# Shaping a nanobody against a RelE/ParE family toxin

The nanobody covers a patch of β-strands on its target, a type II toxin-antitoxin system RelE/ParE family toxin from Pseudomonadota, along with neighbouring loops and part of a helix. Hydrophobic side chains lie on this surface beside polar and charged ones.

Target sequence: MRLVWSAMARNDRLRIMTVVAQDNPAAAVALDEAFRDKARRAARNPRLYKPGRCIETHEIVVTPNYVMIYQVQEDEVEILRILHARQQWP

Starting nanobody: QVQLQESGGGLVQAGGSLRLSCAASGRTDILNVMGWFRQAPGKEREFVTAIRLASGSTNYADSVKGRFTISRDNAKNTAYLQMNSLKPEDTAVYYCAGSEFRSLTNQNLYQYWGQGTQVTVSS

Structure prediction before any mutation:
Amino acid sequence: MRLVWSAMARNDRLRIMTVVAQDNPAAAVALDEAFRDKARRAARNPRLYKPGRCIETHEIVVTPNYVMIYQVQEDEVEILRILHARQQWP
Amino acid sequence: QVQLQESGGGLVQAGGSLRLSCAASGRTDILNVMGWFRQAPGKEREFVTAIRLASGSTNYADSVKGRFTISRDNAKNTAYLQMNSLKPEDTAVYYCAGSEFRSLTNQNLYQYWGQGTQVTVSS
Repeated sequence: MRLVWSAMARNDRLRIMTVVAQDNPAAAVALDEAFRDKARRAARNPRLYKPGRCIETHEIVVTPNYVMIYQVQEDEVEILRILHARQQWP
Repeated sequence: QVQLQESGGGLVQAGGSLRLSCAASGRTDILNVMGWFRQAPGKEREFVTAIRLASGSTNYADSVKGRFTISRDNAKNTAYLQMNSLKPEDTAVYYCAGSEFRSLTNQNLYQYWGQGTQVTVSS
């Protein structure tokens, strides 16, 4: 399926990279690559990850601290957000 | 922040037509989708139709296909719902909604909501 990143998810990636890179640039890169790789996996197999807290969405636990939220549409997987584990969703 | 304002609701006889409008104001550049949901008394709010603002691609609930048409005027930041061949079962409060996501049908993915406009279809 086609992979699409929402504007919010792109902003989440940038914000997370900025915060993590202040302390550990290599960890920031590795984390962002994990976001990309997990998103690509969801696009190849949209039902791989279990349903999320919000109905008709799915959640990817990337690390204990970071969760990616996506929805499957007819021809695409949209990454909606990347949230810290303590953030509220929706 | 985006604000949505519906207009055009009212009372109409079965078989009649009504046109709803939803004007968006504020940071309208962040909207990707505008849509309509409705809630009849004692029922859950349900998806009616939505449009992707950039492409114009649409989705309709099965219950309204062929009778309702969504359109938009990007210059006015306004979405329209033309409702034809109205039935008593179309009676509901109609809510305009806007989303920063590309999702069309999932009401939980819409961030912005109007206050609703009543549509009443008499037999």

Every structure and binding outcome described here comes from computation, not from experiment. Residues are numbered sequentially along each chain, without an antibody numbering scheme.

The starting binder meets the target mainly through CDR3, its third complementarity-determining loop. Each variant is made from, and compared with, the best design so far, called the template.

## The acidic loop and adjoining strands

The binder substitutions S57→R + L104→F are predicted to improve binding. In CDR2, S57 has no lasting partner, whereas the longer, positively charged arginine forms a salt bridge with target E74. In CDR3, L104 only grazes target Q73, while F104 makes a backbone hydrogen bond with it, and binder R52 loses its own hydrogen bond to that glutamine. Pairing a positive charge with an acidic loop plausibly helps, but neither substitution is tested alone. This variant becomes the template.

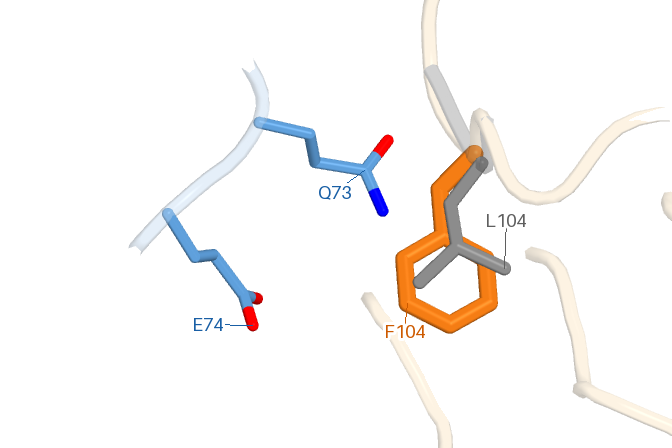
Binder L104→F beside target Q73 and E74, with the old side chain in gray, the new one in orange and target residues in blue. These views use one predicted model apiece and draw its polar contacts as dashes; the text goes by what most predictions agree on, which may be fewer bonds.

F101→E + S103→I + N106→D is expected to reduce affinity sharply. In the template, F101 rests against target S6, M8, L80, R81 and W89, S103 lightly meets target Q71, Q73 and E78, and N106 hydrogen-bonds to the backbone of target I55. The variant cannot be placed reliably on the target. A carboxylate in the largely hydrophobic site of F101 is one likely cost, although the other substitutions may contribute. The template is retained.

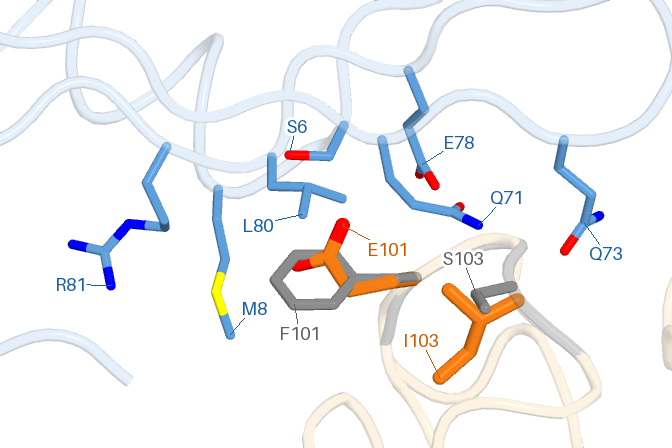
Binder F101→E + S103→I, laid onto the template's pose, near target S6, M8, Q71, Q73, E78, L80 and R81.

## The surface around target L80 and W89

On its own, L109→N is predicted to impair binding severely. The CDR3 leucine sits against target Q71, L80 and W89, and with asparagine no dependable bound arrangement emerges. The two side chains are similar in size, which suggests that a polar amide is a poor partner for the target's leucine and tryptophan.

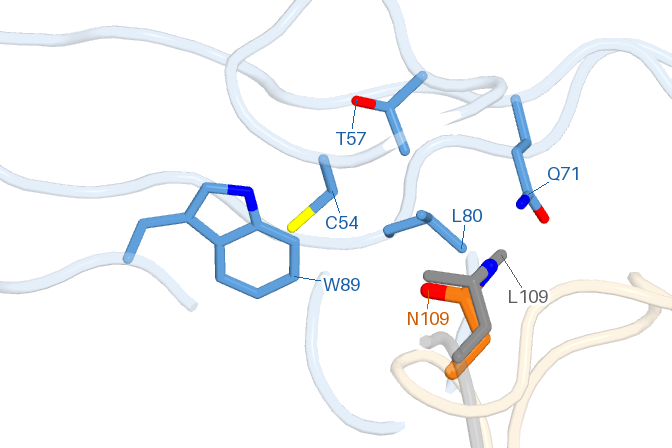
Binder L109→N among target C54, T57, Q71, L80 and W89.

L109→F is also expected to cause a large drop in affinity. Phenylalanine offers the same target residues a nonpolar surface, yet the complex is again too uncertain to interpret. Taken together, these variants imply that the site selects for shape as well as hydrophobicity, and that a rigid ring fits less well than leucine. The template keeps L109.

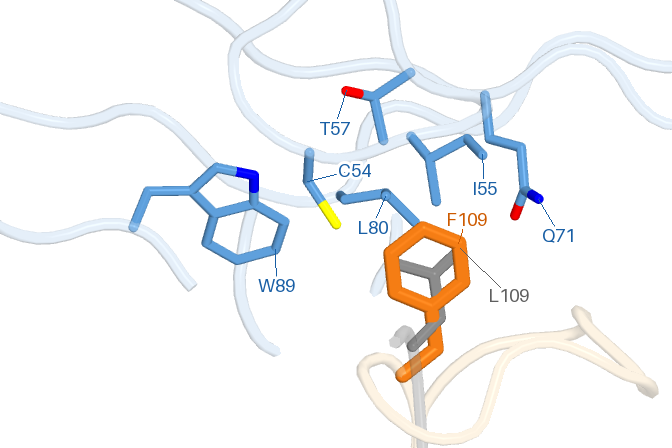
Binder L109→F among target C54, I55, T57, Q71, L80 and W89.

## The target helix and the charged strand residues

The combination N32→K + N108→R + Q111→H is expected to enhance affinity. Binder position 32, in CDR1, makes no persistent contact before or after, and position 108 lies against target C54 as either asparagine or arginine. H111 settles against M8 in the target helix, where Q111 has no stable contact in the template. Elsewhere, binder R52 gains a salt bridge with target E76. The added cover for the methionine and the new ion pair could both help, but the benefit cannot be assigned to one substitution. All three pass into the template.

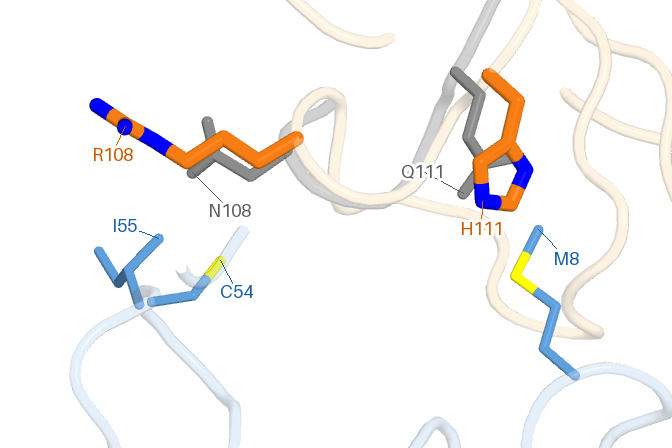
Binder N108→R + Q111→H with target M8, C54 and I55.

With R52→K + R57→H + R102→D, binding is predicted to be greatly impaired. Each of the template's arginines pairs with acidic target residues: R52 with E76, R57 with E74 and D75, and R102 with E76. R102 also lies against target V4 and E78 and makes backbone hydrogen bonds with Q73 and E78. The variant has no trustworthy placement. Aspartate might relieve the repulsion between R102 and nearby target R2, but reversing that charge and largely removing the one at position 57 probably costs far more on so acidic a surface. The arginines stay.

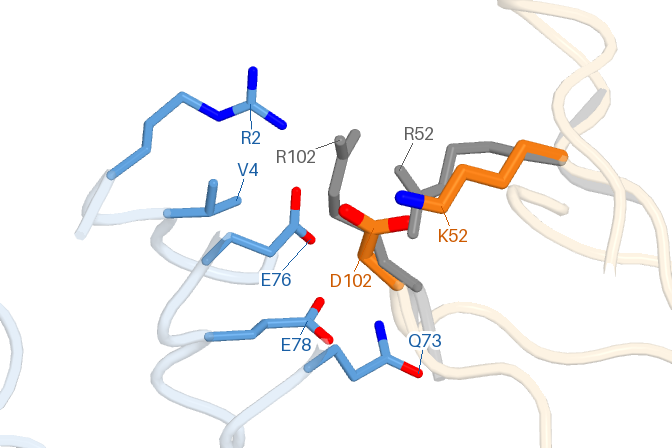
Binder R52→K + R102→D, superimposed on the template's pose, with target R2, V4, Q73, E76 and E78.

E100→Y is expected to reduce affinity substantially. Both glutamate and tyrosine at this CDR3 position touch target M8, but binder H111 loses its contact with that methionine. The bulky ring may crowd out the histidine, although this alone hardly explains so large an effect. E100 remains in the template.

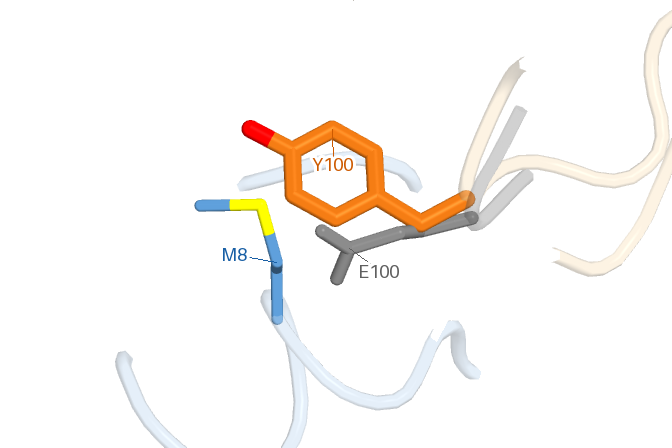
Binder E100→Y next to target M8.

## CDR3 across the target strands

For R102→K + S103→Y + N106→V, the prediction is severely impaired binding. The template's contacts here include the salt bridge from R102 to target E76 and hydrogen bonds from S103 to target Q71 and from N106 to the backbone of target I55. What replaces them is unknown, because the variant's position is unresolved. Lysine keeps the charge but lacks arginine's broad hydrogen-bonding group, tyrosine needs much more room than serine, and a valine side chain cannot hydrogen-bond. Any of these could matter, and none is adopted.

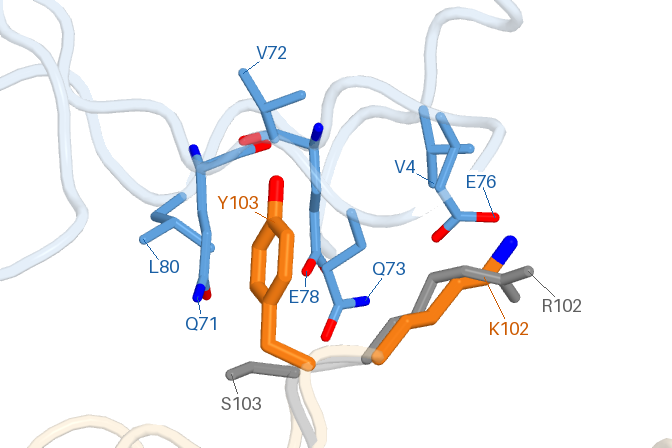
Binder R102→K + S103→Y, laid onto the template's pose, near target V4, Q71, Q73, E76, E78 and L80.

E100→K + F101→L + L109→I is expected to lower affinity steeply. In the template, E100 touches target M8, F101 nestles among target S6, M8, L80 and R81, and L109 meets target T57, L80 and W89. No reliable complex is obtained, even though positions 101 and 109 remain hydrophobic. Their altered shapes may fit poorly, or the charge reversal at position 100 may be responsible. The template is unchanged.

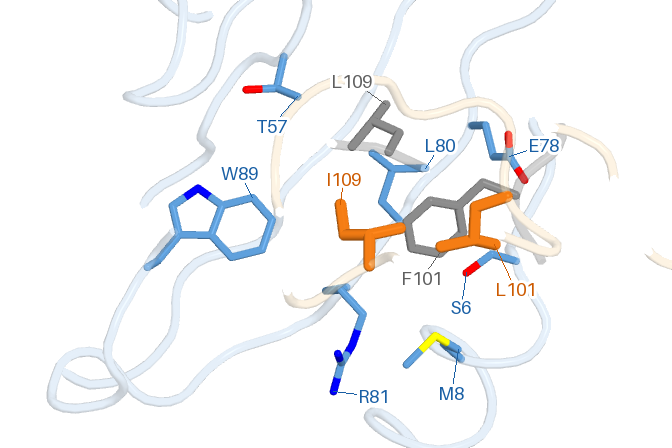
Binder F101→L + L109→I with target S6, M8, T57, E78, L80, R81 and W89.

The variant R52→P + S103→A + F104→L is predicted to impair binding greatly. Proline gives up the salt bridge to target E76, alanine trades a hydrogen bond to target Q71 for a glancing contact, and L104 leans on target Q73 without the earlier backbone hydrogen bond. Other binder residues adjust: R102 leaves target V4 and gains a backbone hydrogen bond with Q71, T105 hydrogen-bonds to target E56, and N106 rests on target I55. New contacts therefore need not mean a better design. The lost ion pair, or proline's constraint on CDR2, may outweigh them, and the variant is set aside.

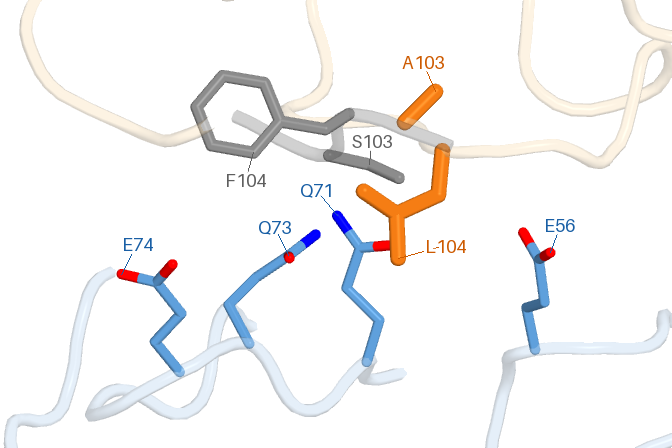
Binder S103→A + F104→L near target E56, Q71, Q73 and E74.

R102→Y alone is expected to reduce affinity drastically. Tyrosine could in principle lie against target V4 and E78 as arginine does, but it cannot form the salt bridge with target E76, and the variant finds no convincing position. This suggests that arginine's charge and reach are worth keeping despite the proximity of target R2.

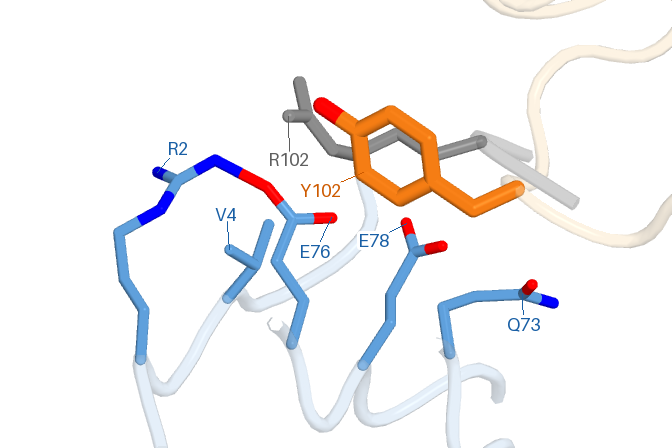
Binder R102→Y with target R2, V4, Q73, E76 and E78.

## Beside target Q71 and Q73

S103→G is predicted to improve binding. The serine's hydrogen bond to target Q71 disappears, and glycine only brushes target Q71, Q73 and E78. Binder R102 and F104 lose their backbone hydrogen bonds with target Q73, and R102 loses contact with target V4, while binder T105 gains a hydrogen bond to target E56. These contacts do not readily explain the gain. Glycine may let CDR3 adopt a backbone shape, or a close approach, that a side chain hinders. G103 enters the template.

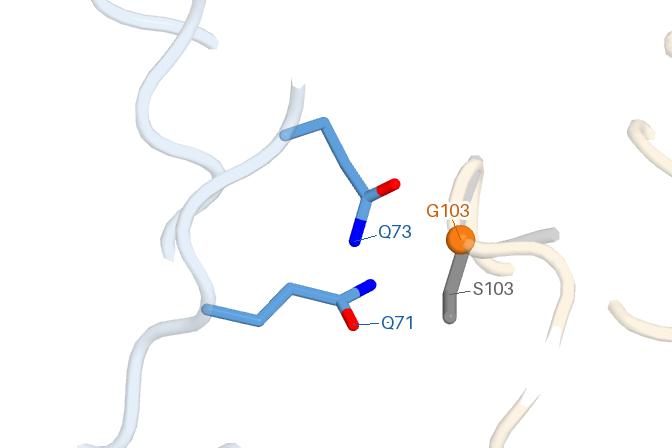
Binder S103→G beside target Q71 and Q73.

Adding a methyl group through G103→A is expected to reduce affinity. Of glycine's light contacts, alanine keeps only the one with target Q71, while binder R102 regains target V4. The result fits the inference that this position benefits from minimal bulk or from backbone freedom, and it suggests that the V4 contact is not decisive. Glycine is kept.

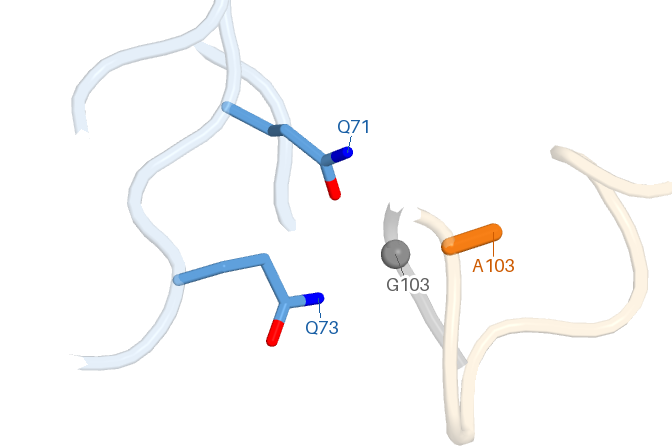
Binder G103→A beside target Q71 and Q73.

## The sites at target M8 and E76

F101→Q is predicted to impair binding severely. The phenylalanine ring spans target S6, M8, L80 and R81, whereas the glutamine variant has no well-defined bound position. Because this substitution is made alone, it supports the inference that a large nonpolar side chain is needed between the target's helix and strand. The template keeps F101.

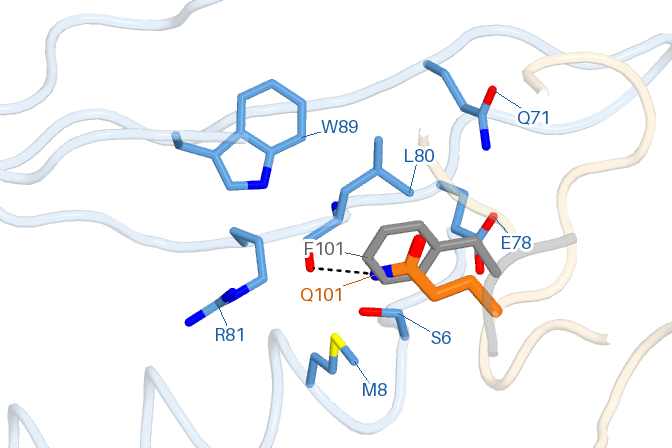
Binder F101→Q among target S6, M8, Q71, E78, L80, R81 and W89.

In CDR2, R52→Y brings a large expected reduction in affinity. The template's arginine forms a salt bridge with target E76, which neutral tyrosine cannot reproduce, and the variant's placement is uncertain. Loss of the charge is a plausible cause, though the ring may also fit badly. R52 stays.

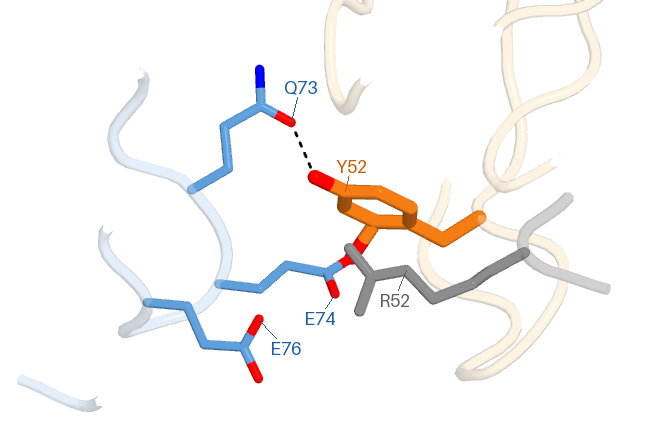
Binder R52→Y near target Q73, E74 and E76.

E100→D + F101→K + T105→V is predicted to impair binding heavily. Aspartate shortens the side chain that meets target M8, lysine puts a charge where F101 lies against target M8, L80 and the positive R81, and valine removes the hydroxyl of T105, which hydrogen-bonds to target E56. No credible complex results. Losing F101 could be enough, given the glutamine variant, but the effects are not separated here. The template stands.

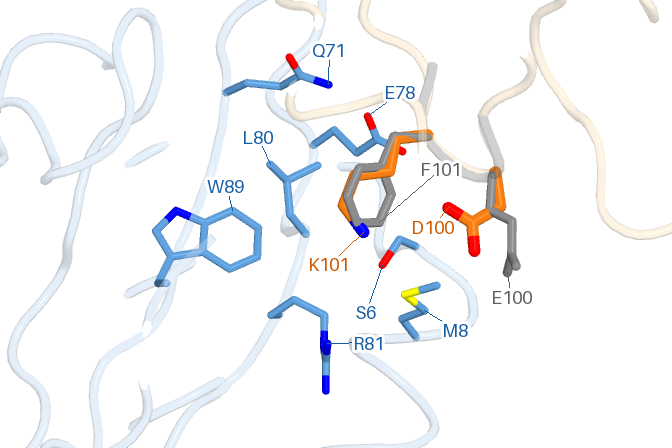
Binder E100→D + F101→K, overlaid on the template's pose, with target S6, M8, L80, R81 and W89.

## The whole interface

The best design carries N32→K + S57→R + S103→G + L104→F + N108→R + Q111→H. It is predicted to bind far better than the starting nanobody, and its interface is modelled with confidence.

Final sequence: QVQLQESGGGLVQAGGSLRLSCAASGRTDILKVMGWFRQAPGKEREFVTAIRLASGRTNYADSVKGRFTISRDNAKNTAYLQMNSLKPEDTAVYYCAGSEFRGFTNQRLYHYWGQGTQVTVSS

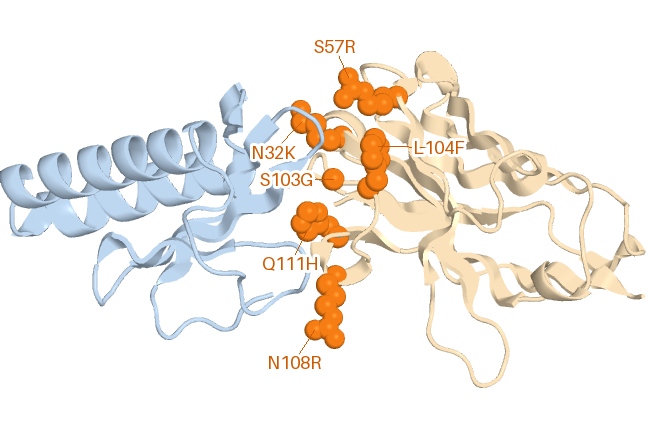
The final complex, with the target in pale blue, the binder in pale orange and side chains that differ from the start as orange spheres.

The predictions favor a hydrophobic centre of particular shape: phenylalanine at binder position 101, against target S6, M8, L80 and R81, and leucine at 109, against target L80 and W89. Beside it they favor positive charge, with binder R52 and R102 paired with target E76. Binder R57 pairs with target E74, though its own contribution is not isolated. At binder position 103, glycine is preferred to serine or alanine.

Around this centre, the favored design places E100 and H111 against target M8 and R108 against target C54 and P90. Polar T105 and N106 hydrogen-bond to target E56 and the backbone of target I55, respectively. Of these outer residues, only E100 is tested by a single substitution.

The predictions disfavor polar replacements for F101 or L109, aromatic rings at binder positions 52, 100, 102 or 109, and added bulk at 103. Combinations that strip positive charge from the side facing the target's acidic residues also fare poorly.